# Designing a nanobody against a Bradyrhizobium ABM domain-containing protein

Target sequence: MADQTNRVTLVLIARLPTEGIEDFRAYEDAVLPLLSEFNGRLERRLRNPNGTVEVHIVSFASDADFQNYRNDPRRIARAWLLEKSSAKLELLPMMNVP

Starting nanobody, numbered sequentially like the target: QVKLEESGGGLVQAGRSLRLSCAASEHIFSNSNMGWFRQAPGKERESVAVISPEEGRTSYADSVKGRFTISRDNAKKTLYLQMNSLKPEDTAVYYCAAVDTELNRIESWGQGTQVTVSS

This is the structural model for those sequences.
Amino acid sequence: MADQTNRVTLVLIARLPTEGIEDFRAYEDAVLPLLSEFNGRLERRLRNPNGTVEVHIVSFASDADFQNYRNDPRRIARAWLLEKSSAKLELLPMMNVP
Amino acid sequence: QVKLEESGGGLVQAGRSLRLSCAASEHIFSNSNMGWFRQAPGKERESVAVISPEEGRTSYADSVKGRFTISRDNAKKTLYLQMNSLKPEDTAVYYCAAVDTELNRIESWGQGTQVTVSS
Repeated sequence: MADQTNRVTLVLIARLPTEGIEDFRAYEDAVLPLLSEFNGRLERRLRNPNGTVEVHIVSFASDADFQNYRNDPRRIARAWLLEKSSAKLELLPMMNVP
Repeated sequence: QVKLEESGGGLVQAGRSLRLSCAASEHIFSNSNMGWFRQAPGKERESVAVISPEEGRTSYADSVKGRFTISRDNAKKTLYLQMNSLKPEDTAVYYCAAVDTELNRIESWGQGTQVTVSS
């Protein structure tokens, strides 16, 4: 029986003004590739048709991996780009439902 | 709304050194990632150096690697930027920033300190 309690699952919901889409995508291009360095995976990446809403489902092998990703200086160095995008973000911890 | 206060800017000759300081509240200093950003005239603001609150992990812009060092003094709640071998291209307003760990949002900016490097 696989131990599913170790993985941490998060859903990010991003709502974007039209003029912020390019800056937000540049931010994603810089930070999403870092996930694999922290035993993280981008499970799903979804957009609504006009690109003003994105949903990311991400997981990490442990909470410590998630905290290390969140605090990685390379991610933090791109915070200005996220601010420029005017994205409004929600981060929702989630559990698998068998 | 001033939670971060920079100091140490000024006019210096190329090749010389300068040290910037940023005083922060205990809450910000203990719970936020912190960094130095800069904005030159007519340019967008850019990251210079970032340090995490634990483990002291850092990141530097390519243009400053080997010349600039970010550090923190937990007892004084102060962030530092040591800037060596300054170049005219380093001329900018330098800002201290606190960045929230959850959503990577900039929570606060300092008011900025001008650094001017003459040739």

All structures and outcomes here come from computed predictions, not from measurements of binding.

## 1. Asn33 to Arg and Ser59 to Arg

The binder's Asn33, in CDR1, rests on target Ile76, and its Ser59, in CDR2, on target Pro73. How do long, positive side chains fare here?

The mutant scores below the starting nanobody, which remains the working design until something beats it. Arg33 hydrogen-bonds to target Asn71 but leaves Ile76, while Arg59 reaches target Asn68 and Asp72. These polar contacts may not repay the lost hydrophobic one.

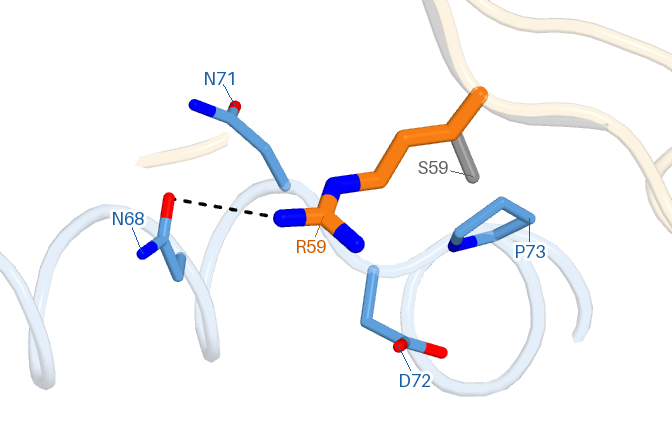
Ser59 to Arg near target Asn68, Asp72 and Pro73, with the old binder overlaid on the new pose (old side chain gray, new orange, target blue). These views use one predicted model apiece and draw its polar contacts as dashes; only those that persist from model to model count as bonds in the text.

## 2. Ser59 to Ala and Ile106 to Leu

Ser59 touches target Pro73, and Ile106, in CDR3, lies against target Ala79 and Glu83. Do such conservative changes matter?

Together they are predicted to impair binding greatly. Ala59 keeps its contact and Leu106 adds target Trp80, but binder Trp109 loses its hydrogen bond to Glu83. Leucine's different branching may disturb that neighbor.

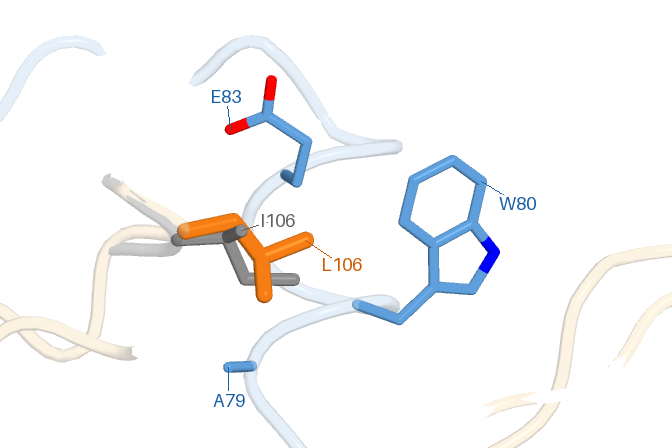
Ile106 to Leu beside target Ala79, Trp80 and Glu83.

## 3. Asn33 to Leu and Val50 to Tyr

Both binder residues meet target Ile76, and Val50, in CDR2, also covers Pro73 and Ala77. What does more hydrophobic bulk do?

The mutant is predicted to bind more weakly. Both replacements touch Ile76, but Tyr50 misses Pro73, and binder Val99 loses target Ala79. Although binder Thr101 gains hydrogen bonds, the ring may fit this helical surface poorly.

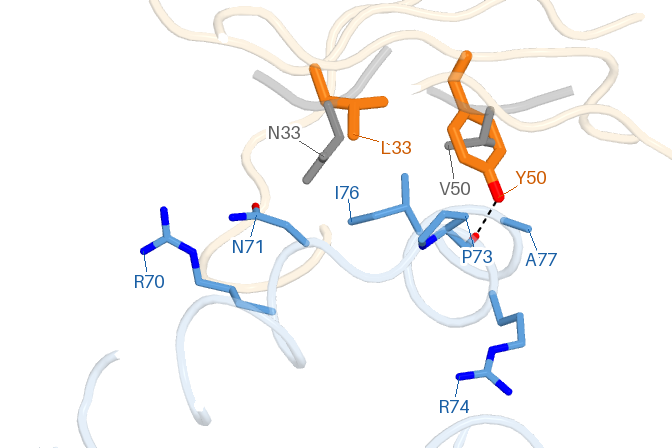
Val50 to Tyr and Asn33 to Leu near target Pro73, Ile76 and Ala77.

## 4. Arg57 to Val and Thr101 to Asp

Arg57, in CDR2, touches target Pro73 and forms a salt bridge with Asp72. Thr101, in CDR3, grazes target Arg70, Asn71 and Arg75. How does shifting the charges play out?

It scores below the working design. Asp101 pairs with Arg70 and hydrogen-bonds to Asn71 and Arg75, while Val57 keeps only Pro73. The new salt bridge perhaps fails to offset the old one and the cost of stripping water from aspartate.

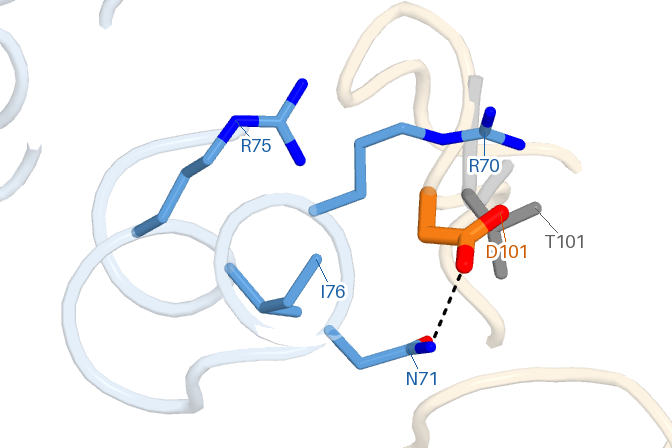
Thr101 to Asp among target Arg70, Asn71 and Arg75.

## 5. Val99 to Leu and Asn104 to Glu

In CDR3, Val99 and Asn104 both contact target Ile76 and Ala79, and Asn104 hydrogen-bonds to target Tyr27 and the Arg75 backbone. What happens when both grow longer?

Predicted binding is greatly impaired, and the model cannot place the binder reliably. Crowding is plausible, as is glutamate's inability to donate asparagine's hydrogen bonds, but no dependable contacts confirm either.

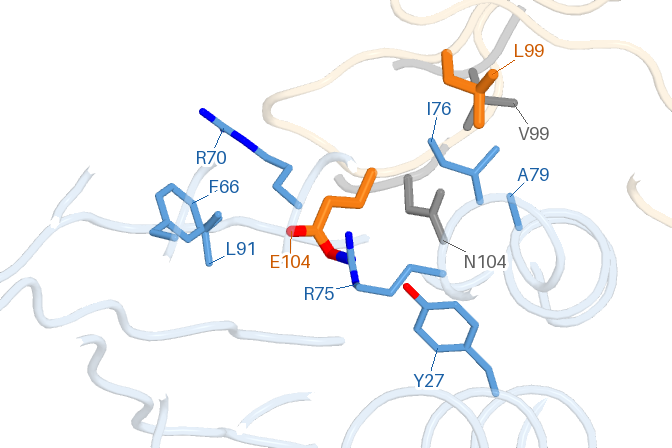
Asn104 to Glu and Val99 to Leu, drawn with target Tyr27, Arg75, Ile76 and Ala79.

## 6. Pro53 to Leu and Glu102 to Leu

Pro53, in CDR2, makes no lasting target contact, and Glu102, in CDR3, only skims target Arg70, Arg75 and Leu91. What do leucines bring?

The mutant scores far above the start and becomes the working design. Leu102 settles against Arg70 and Leu91, and binder Thr101 gains a backbone hydrogen bond to Arg70. This patch probably suits a nonpolar group, since arginine's stem is itself greasy. Leu53 makes no lasting contact but could help through loop shape.

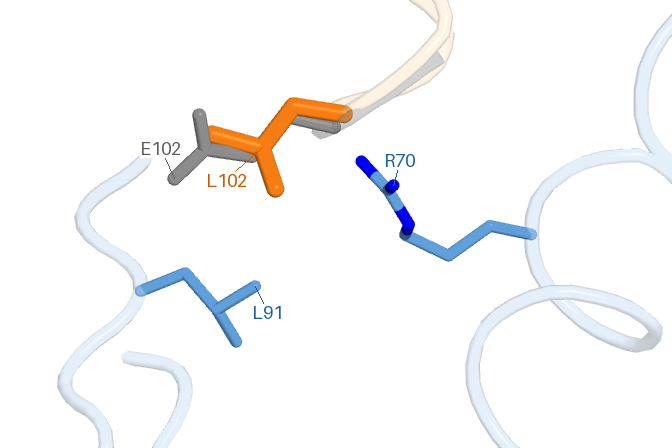
Glu102 to Leu beside target Arg70 and Leu91.

## 7. Asn33 to Tyr and Leu102 to Met

Asn33 touches target Ile76, and Leu102 touches target Arg70 and Leu91. Is longer reach useful?

The pair is predicted to impair binding. Tyr33 adds target Asn71 and Met102 adds Phe66, while binder Thr101 trades its Arg70 bond for others. The extra contacts do not explain the decline, though ordering a flexible methionine may carry a cost.

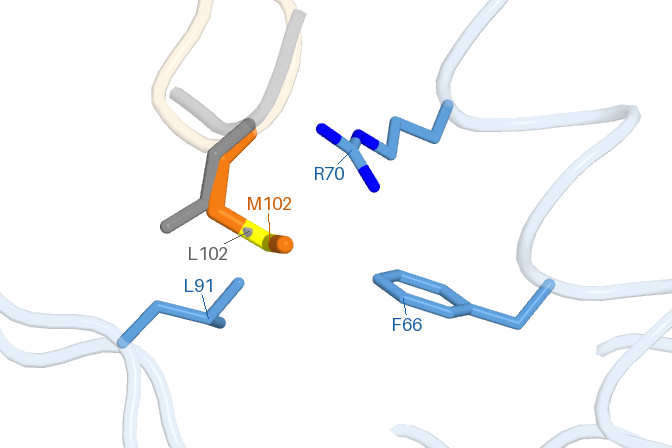
Leu102 to Met near target Phe66, Arg70 and Leu91.

## 8. Val50 to Ala and Leu103 to Ala

Val50 covers target Pro73, Ile76 and Ala77, while Leu103, in CDR3, lies on the target's strand residues Leu89 and Leu91. Can both be trimmed?

Weaker binding is predicted. Ala50 loses Ala77, and Ala103 only brushes target Leu82 and Leu89. Burying less hydrophobic surface is the likely cost, despite new hydrogen bonds elsewhere.

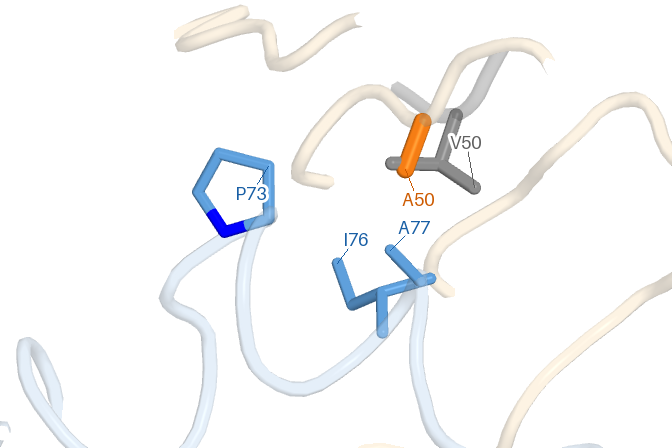
Val50 to Ala facing target Pro73, Ile76 and Ala77.

## 9. Thr101 to Asn and Asn104 to Ser

Thr101's backbone bonds to target Arg70, and Asn104 links target Tyr27 with the Arg75 backbone. Will other polar residues serve?

This mutant scores below the working design. Asn101 preserves the backbone bond, and Ser104 bonds to Arg75 but loses Tyr27 and Ala79. Serine seems too short to span the site.

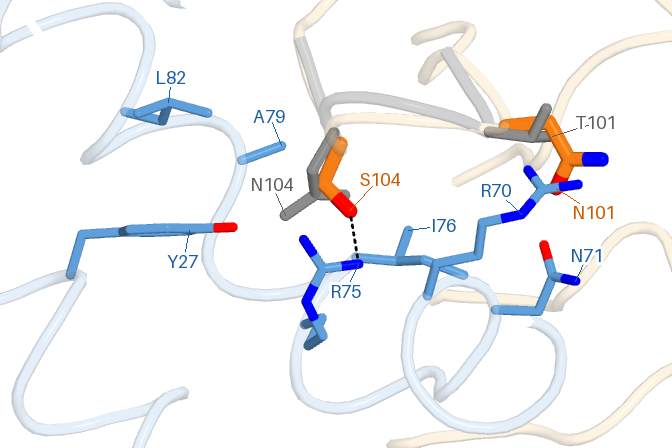
Asn104 to Ser and Thr101 to Asn near target Tyr27, Arg70 and Arg75.

## 10. Asn33 to Arg and Leu102 to His

Asn33 sits against target Ile76, and Leu102 against target Arg70 and Leu91. How do these sites take more polar groups?

The mutant is predicted to bind much more weakly. Arg33 keeps Ile76 and bonds to target Asn71. His102 keeps Leu91 but exchanges close packing against Arg70 for a hydrogen bond, probably a poor trade in a greasy spot.

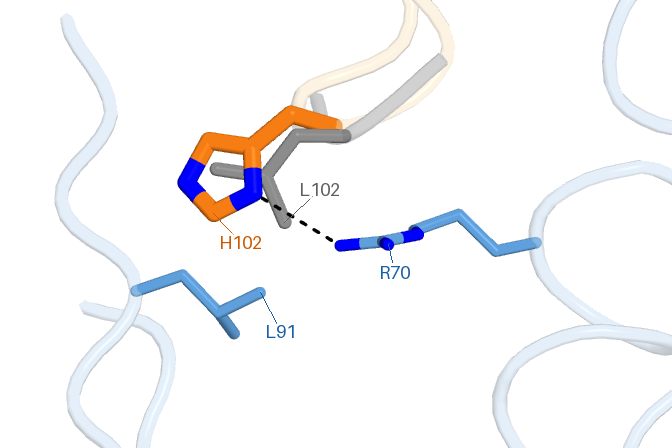
Leu102 to His beside target Arg70 and Leu91.

## 11. Asn33 to Thr and Val99 to Gln

Both binder residues contact target Ile76, and Val99 also meets Ala79. What follows from a hydroxyl at one position and an amide at the other?

The design scores far lower. Thr33 stays on Ile76, while Gln99 bonds to that residue's backbone but loses Ala79. A long polar group may be a poor substitute for compact valine.

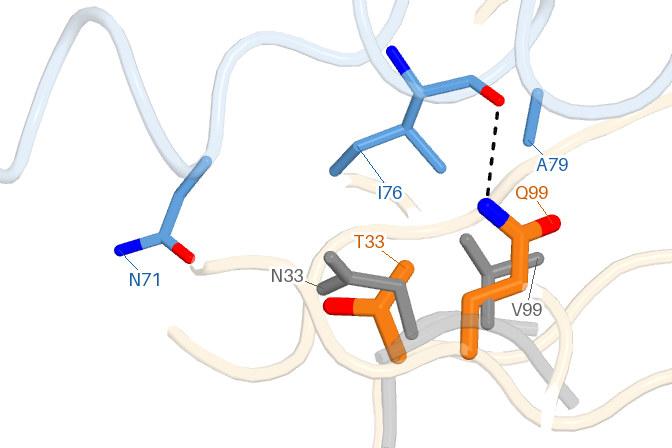
Val99 to Gln and Asn33 to Thr near target Asn71, Ile76 and Ala79.

## 12. Thr58 to Tyr and Val99 to Ala

Thr58, in CDR2, hardly reaches target Pro73, whereas Val99 nestles against target Ile76 and Ala79. What if one grows and the other shrinks?

The changes are predicted to impair binding severely. Tyr58 stays peripheral, Ala99 loses its contacts, and binder Asn104 gives up its bonds to target Tyr27 and Arg75. Valine may therefore also brace CDR3.

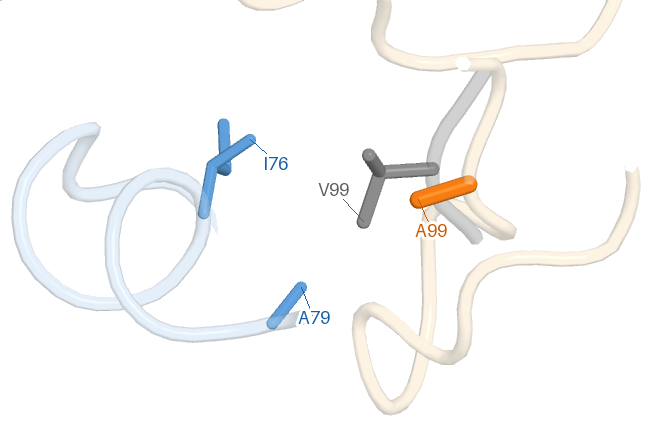
Val99 to Ala opposite target Ile76 and Ala79.

## 13. Leu103 to Met and Arg105 to Pro

Leu103 covers target Leu89 and Leu91, and Arg105, also in CDR3, hydrogen-bonds to the backbone of target Ala87. How does the loop respond?

The mutant falls far below the working design. Pro105 meets target Ala79, Leu82 and Glu83, but Met103 nearly loses touch, and the hydrogen bonds from binder Thr101 and Asn104 vanish. Proline's rigid backbone may reshape the loop.

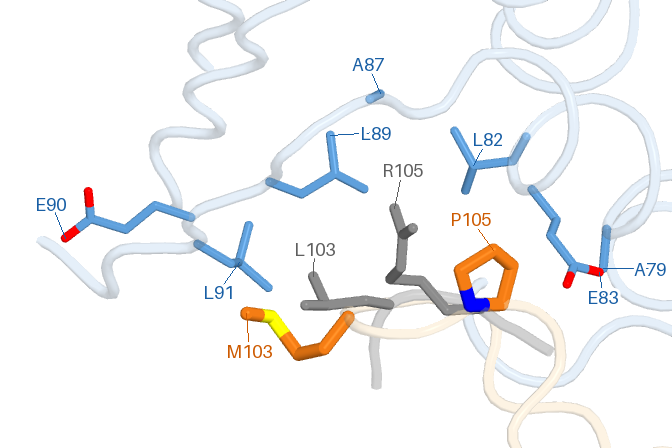
Leu103 to Met and Arg105 to Pro near target Leu82, Ala87, Leu89 and Leu91.

## 14. Ser59 to Leu and Thr101 to Ala

Ser59 touches target Pro73, and Thr101 bonds through its backbone to target Arg70. Does removing their hydroxyls matter?

Predicted binding is essentially unchanged, and neither mutation is kept. Leu59 adds target Arg74, while Ala101 loses the Arg70 bond. The effects may cancel, or both may be small.

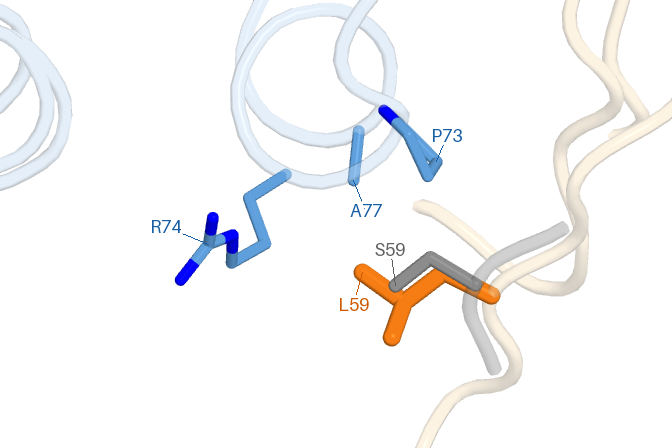
Ser59 to Leu near target Pro73, Arg74 and Ala77.

## 15. Glu54 to Ala and Val99 to Tyr

Glu54, in CDR2, grazes target Asn71, and Val99 meets target Ile76 and Ala79. What comes of trimming one and making the other aromatic?

Much weaker binding is predicted. Ala54 loses touch, and although Tyr99 keeps valine's partners, binder Ser47 and Trp109 lose target Ala77 and Glu83, respectively. The ring may wedge the framework away from the helix.

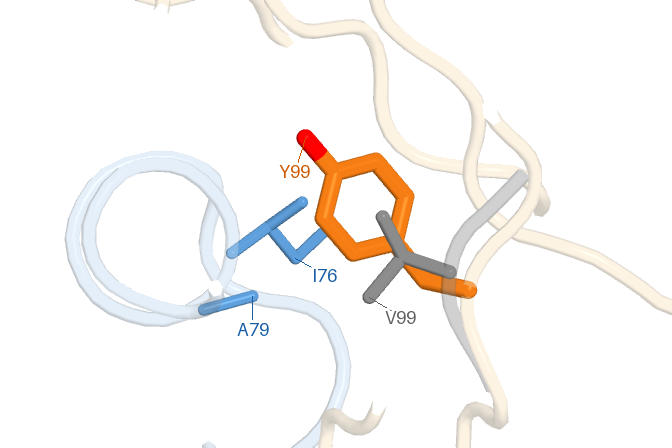
Val99 to Tyr against target Ile76 and Ala79.

## 16. Asn33 to His and Arg105 to Glu

Asn33 rests on target Ile76, and Arg105 bonds to the backbone of target Ala87. What do a small ring and a reversed charge do?

They are predicted to improve binding, and both join the working design. His33 keeps Ile76, adds target Asn71 and hydrogen-bonds to the Arg70 backbone. Binder Ser52 and Glu54 also bond to Asn71, while Glu105 only skims the target. Histidine's fit may tie this region together, though the charge reversal could contribute.

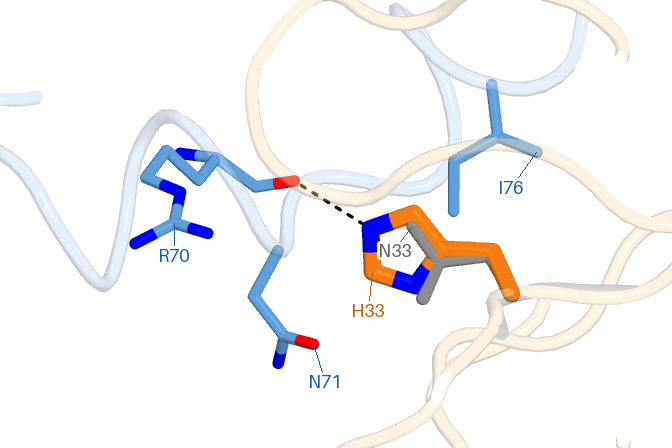
Asn33 to His among target Arg70, Asn71 and Ile76.

## 17. Leu53 to Glu and Ser59 to Ala

Leu53 brushes target Asn71, and Ser59 touches target Pro73. How sensitive are these CDR2 positions?

The mutant scores about level with the working design and is not adopted. Both replacements keep similar contacts. This apparent tolerance points to Leu102 as the main gain in mutant 6, and Leu106 as the main problem in mutant 2.

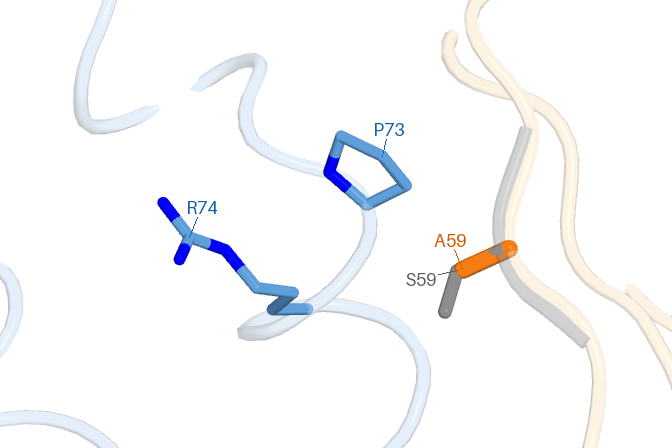
Ser59 to Ala near target Pro73 and Arg74.

## 18. His33 to Asp and Leu102 to Tyr

His33 engages target Arg70, Asn71 and Ile76, while Leu102 lies against target Arg70 and Leu91. How do an acid and a large ring compare?

The mutant is predicted to bind far more weakly. Tyr102 keeps both partners and bonds to the Leu91 backbone, but Asp33 disengages, and binder Ser52 and Glu54 lose their Asn71 bonds. That lost network probably accounts for part of the drop.

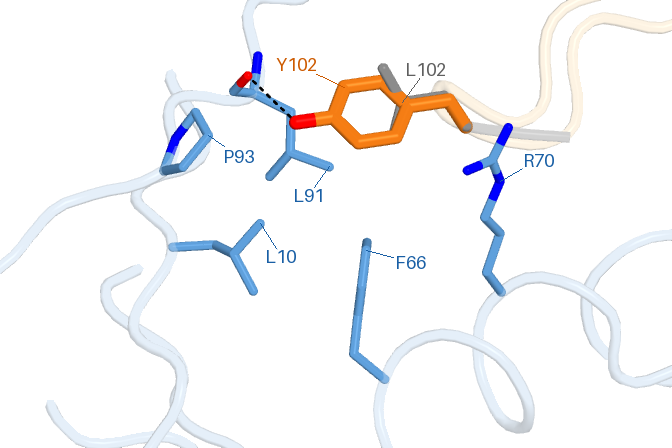
Leu102 to Tyr near target Phe66, Arg70 and Leu91.

## What the predictions favor

The best design is mutant 16, carrying Asn33 to His, Pro53 to Leu, Glu102 to Leu and Arg105 to Glu. It scores far above the start, with a confidently modelled interface.

Final sequence: QVKLEESGGGLVQAGRSLRLSCAASEHIFSNSHMGWFRQAPGKERESVAVISLEEGRTSYADSVKGRFTISRDNAKKTLYLQMNSLKPEDTAVYYCAAVDTLLNEIESWGQGTQVTVSS

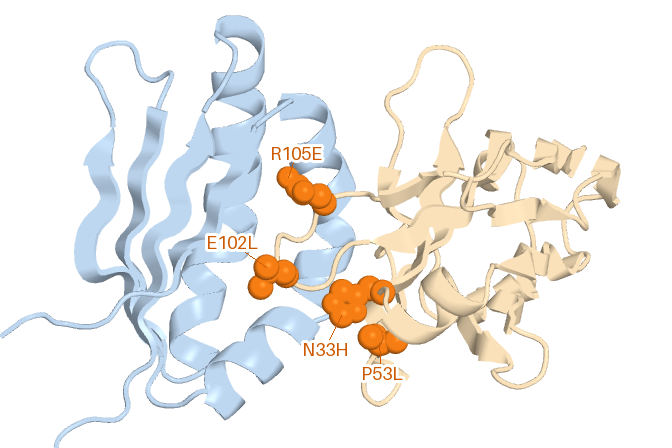
The final complex, with the target pale blue, the binder pale orange and the mutated side chains as orange spheres.

Because mutations came in pairs, individual preferences are inferences. The predictions favor compact hydrophobic binder residues along the target's helical face: Val50 over Pro73, Ile76 and Ala77, Val99 over Ile76 and Ala79, and Ile106 over Ala79 and Glu83. They also favor leucines at binder positions 102 and 103, covering target Arg70, Leu89 and Leu91.

The favored polar anchors are binder His33, which bonds to the target's Arg70 backbone, and Asn104, which bridges target Tyr27 and Arg75. The unmutated framework supplies Phe37, Arg45 and Trp109 around target Trp80, plus a salt bridge from Glu44 to target Lys84.

Binder positions 53 and 59 appear more forgiving. The predictions argue against resizing Val50 or Val99, shortening Leu103, placing proline at 105, or adding contacts at the expense of Asn104's and Trp109's hydrogen bonds.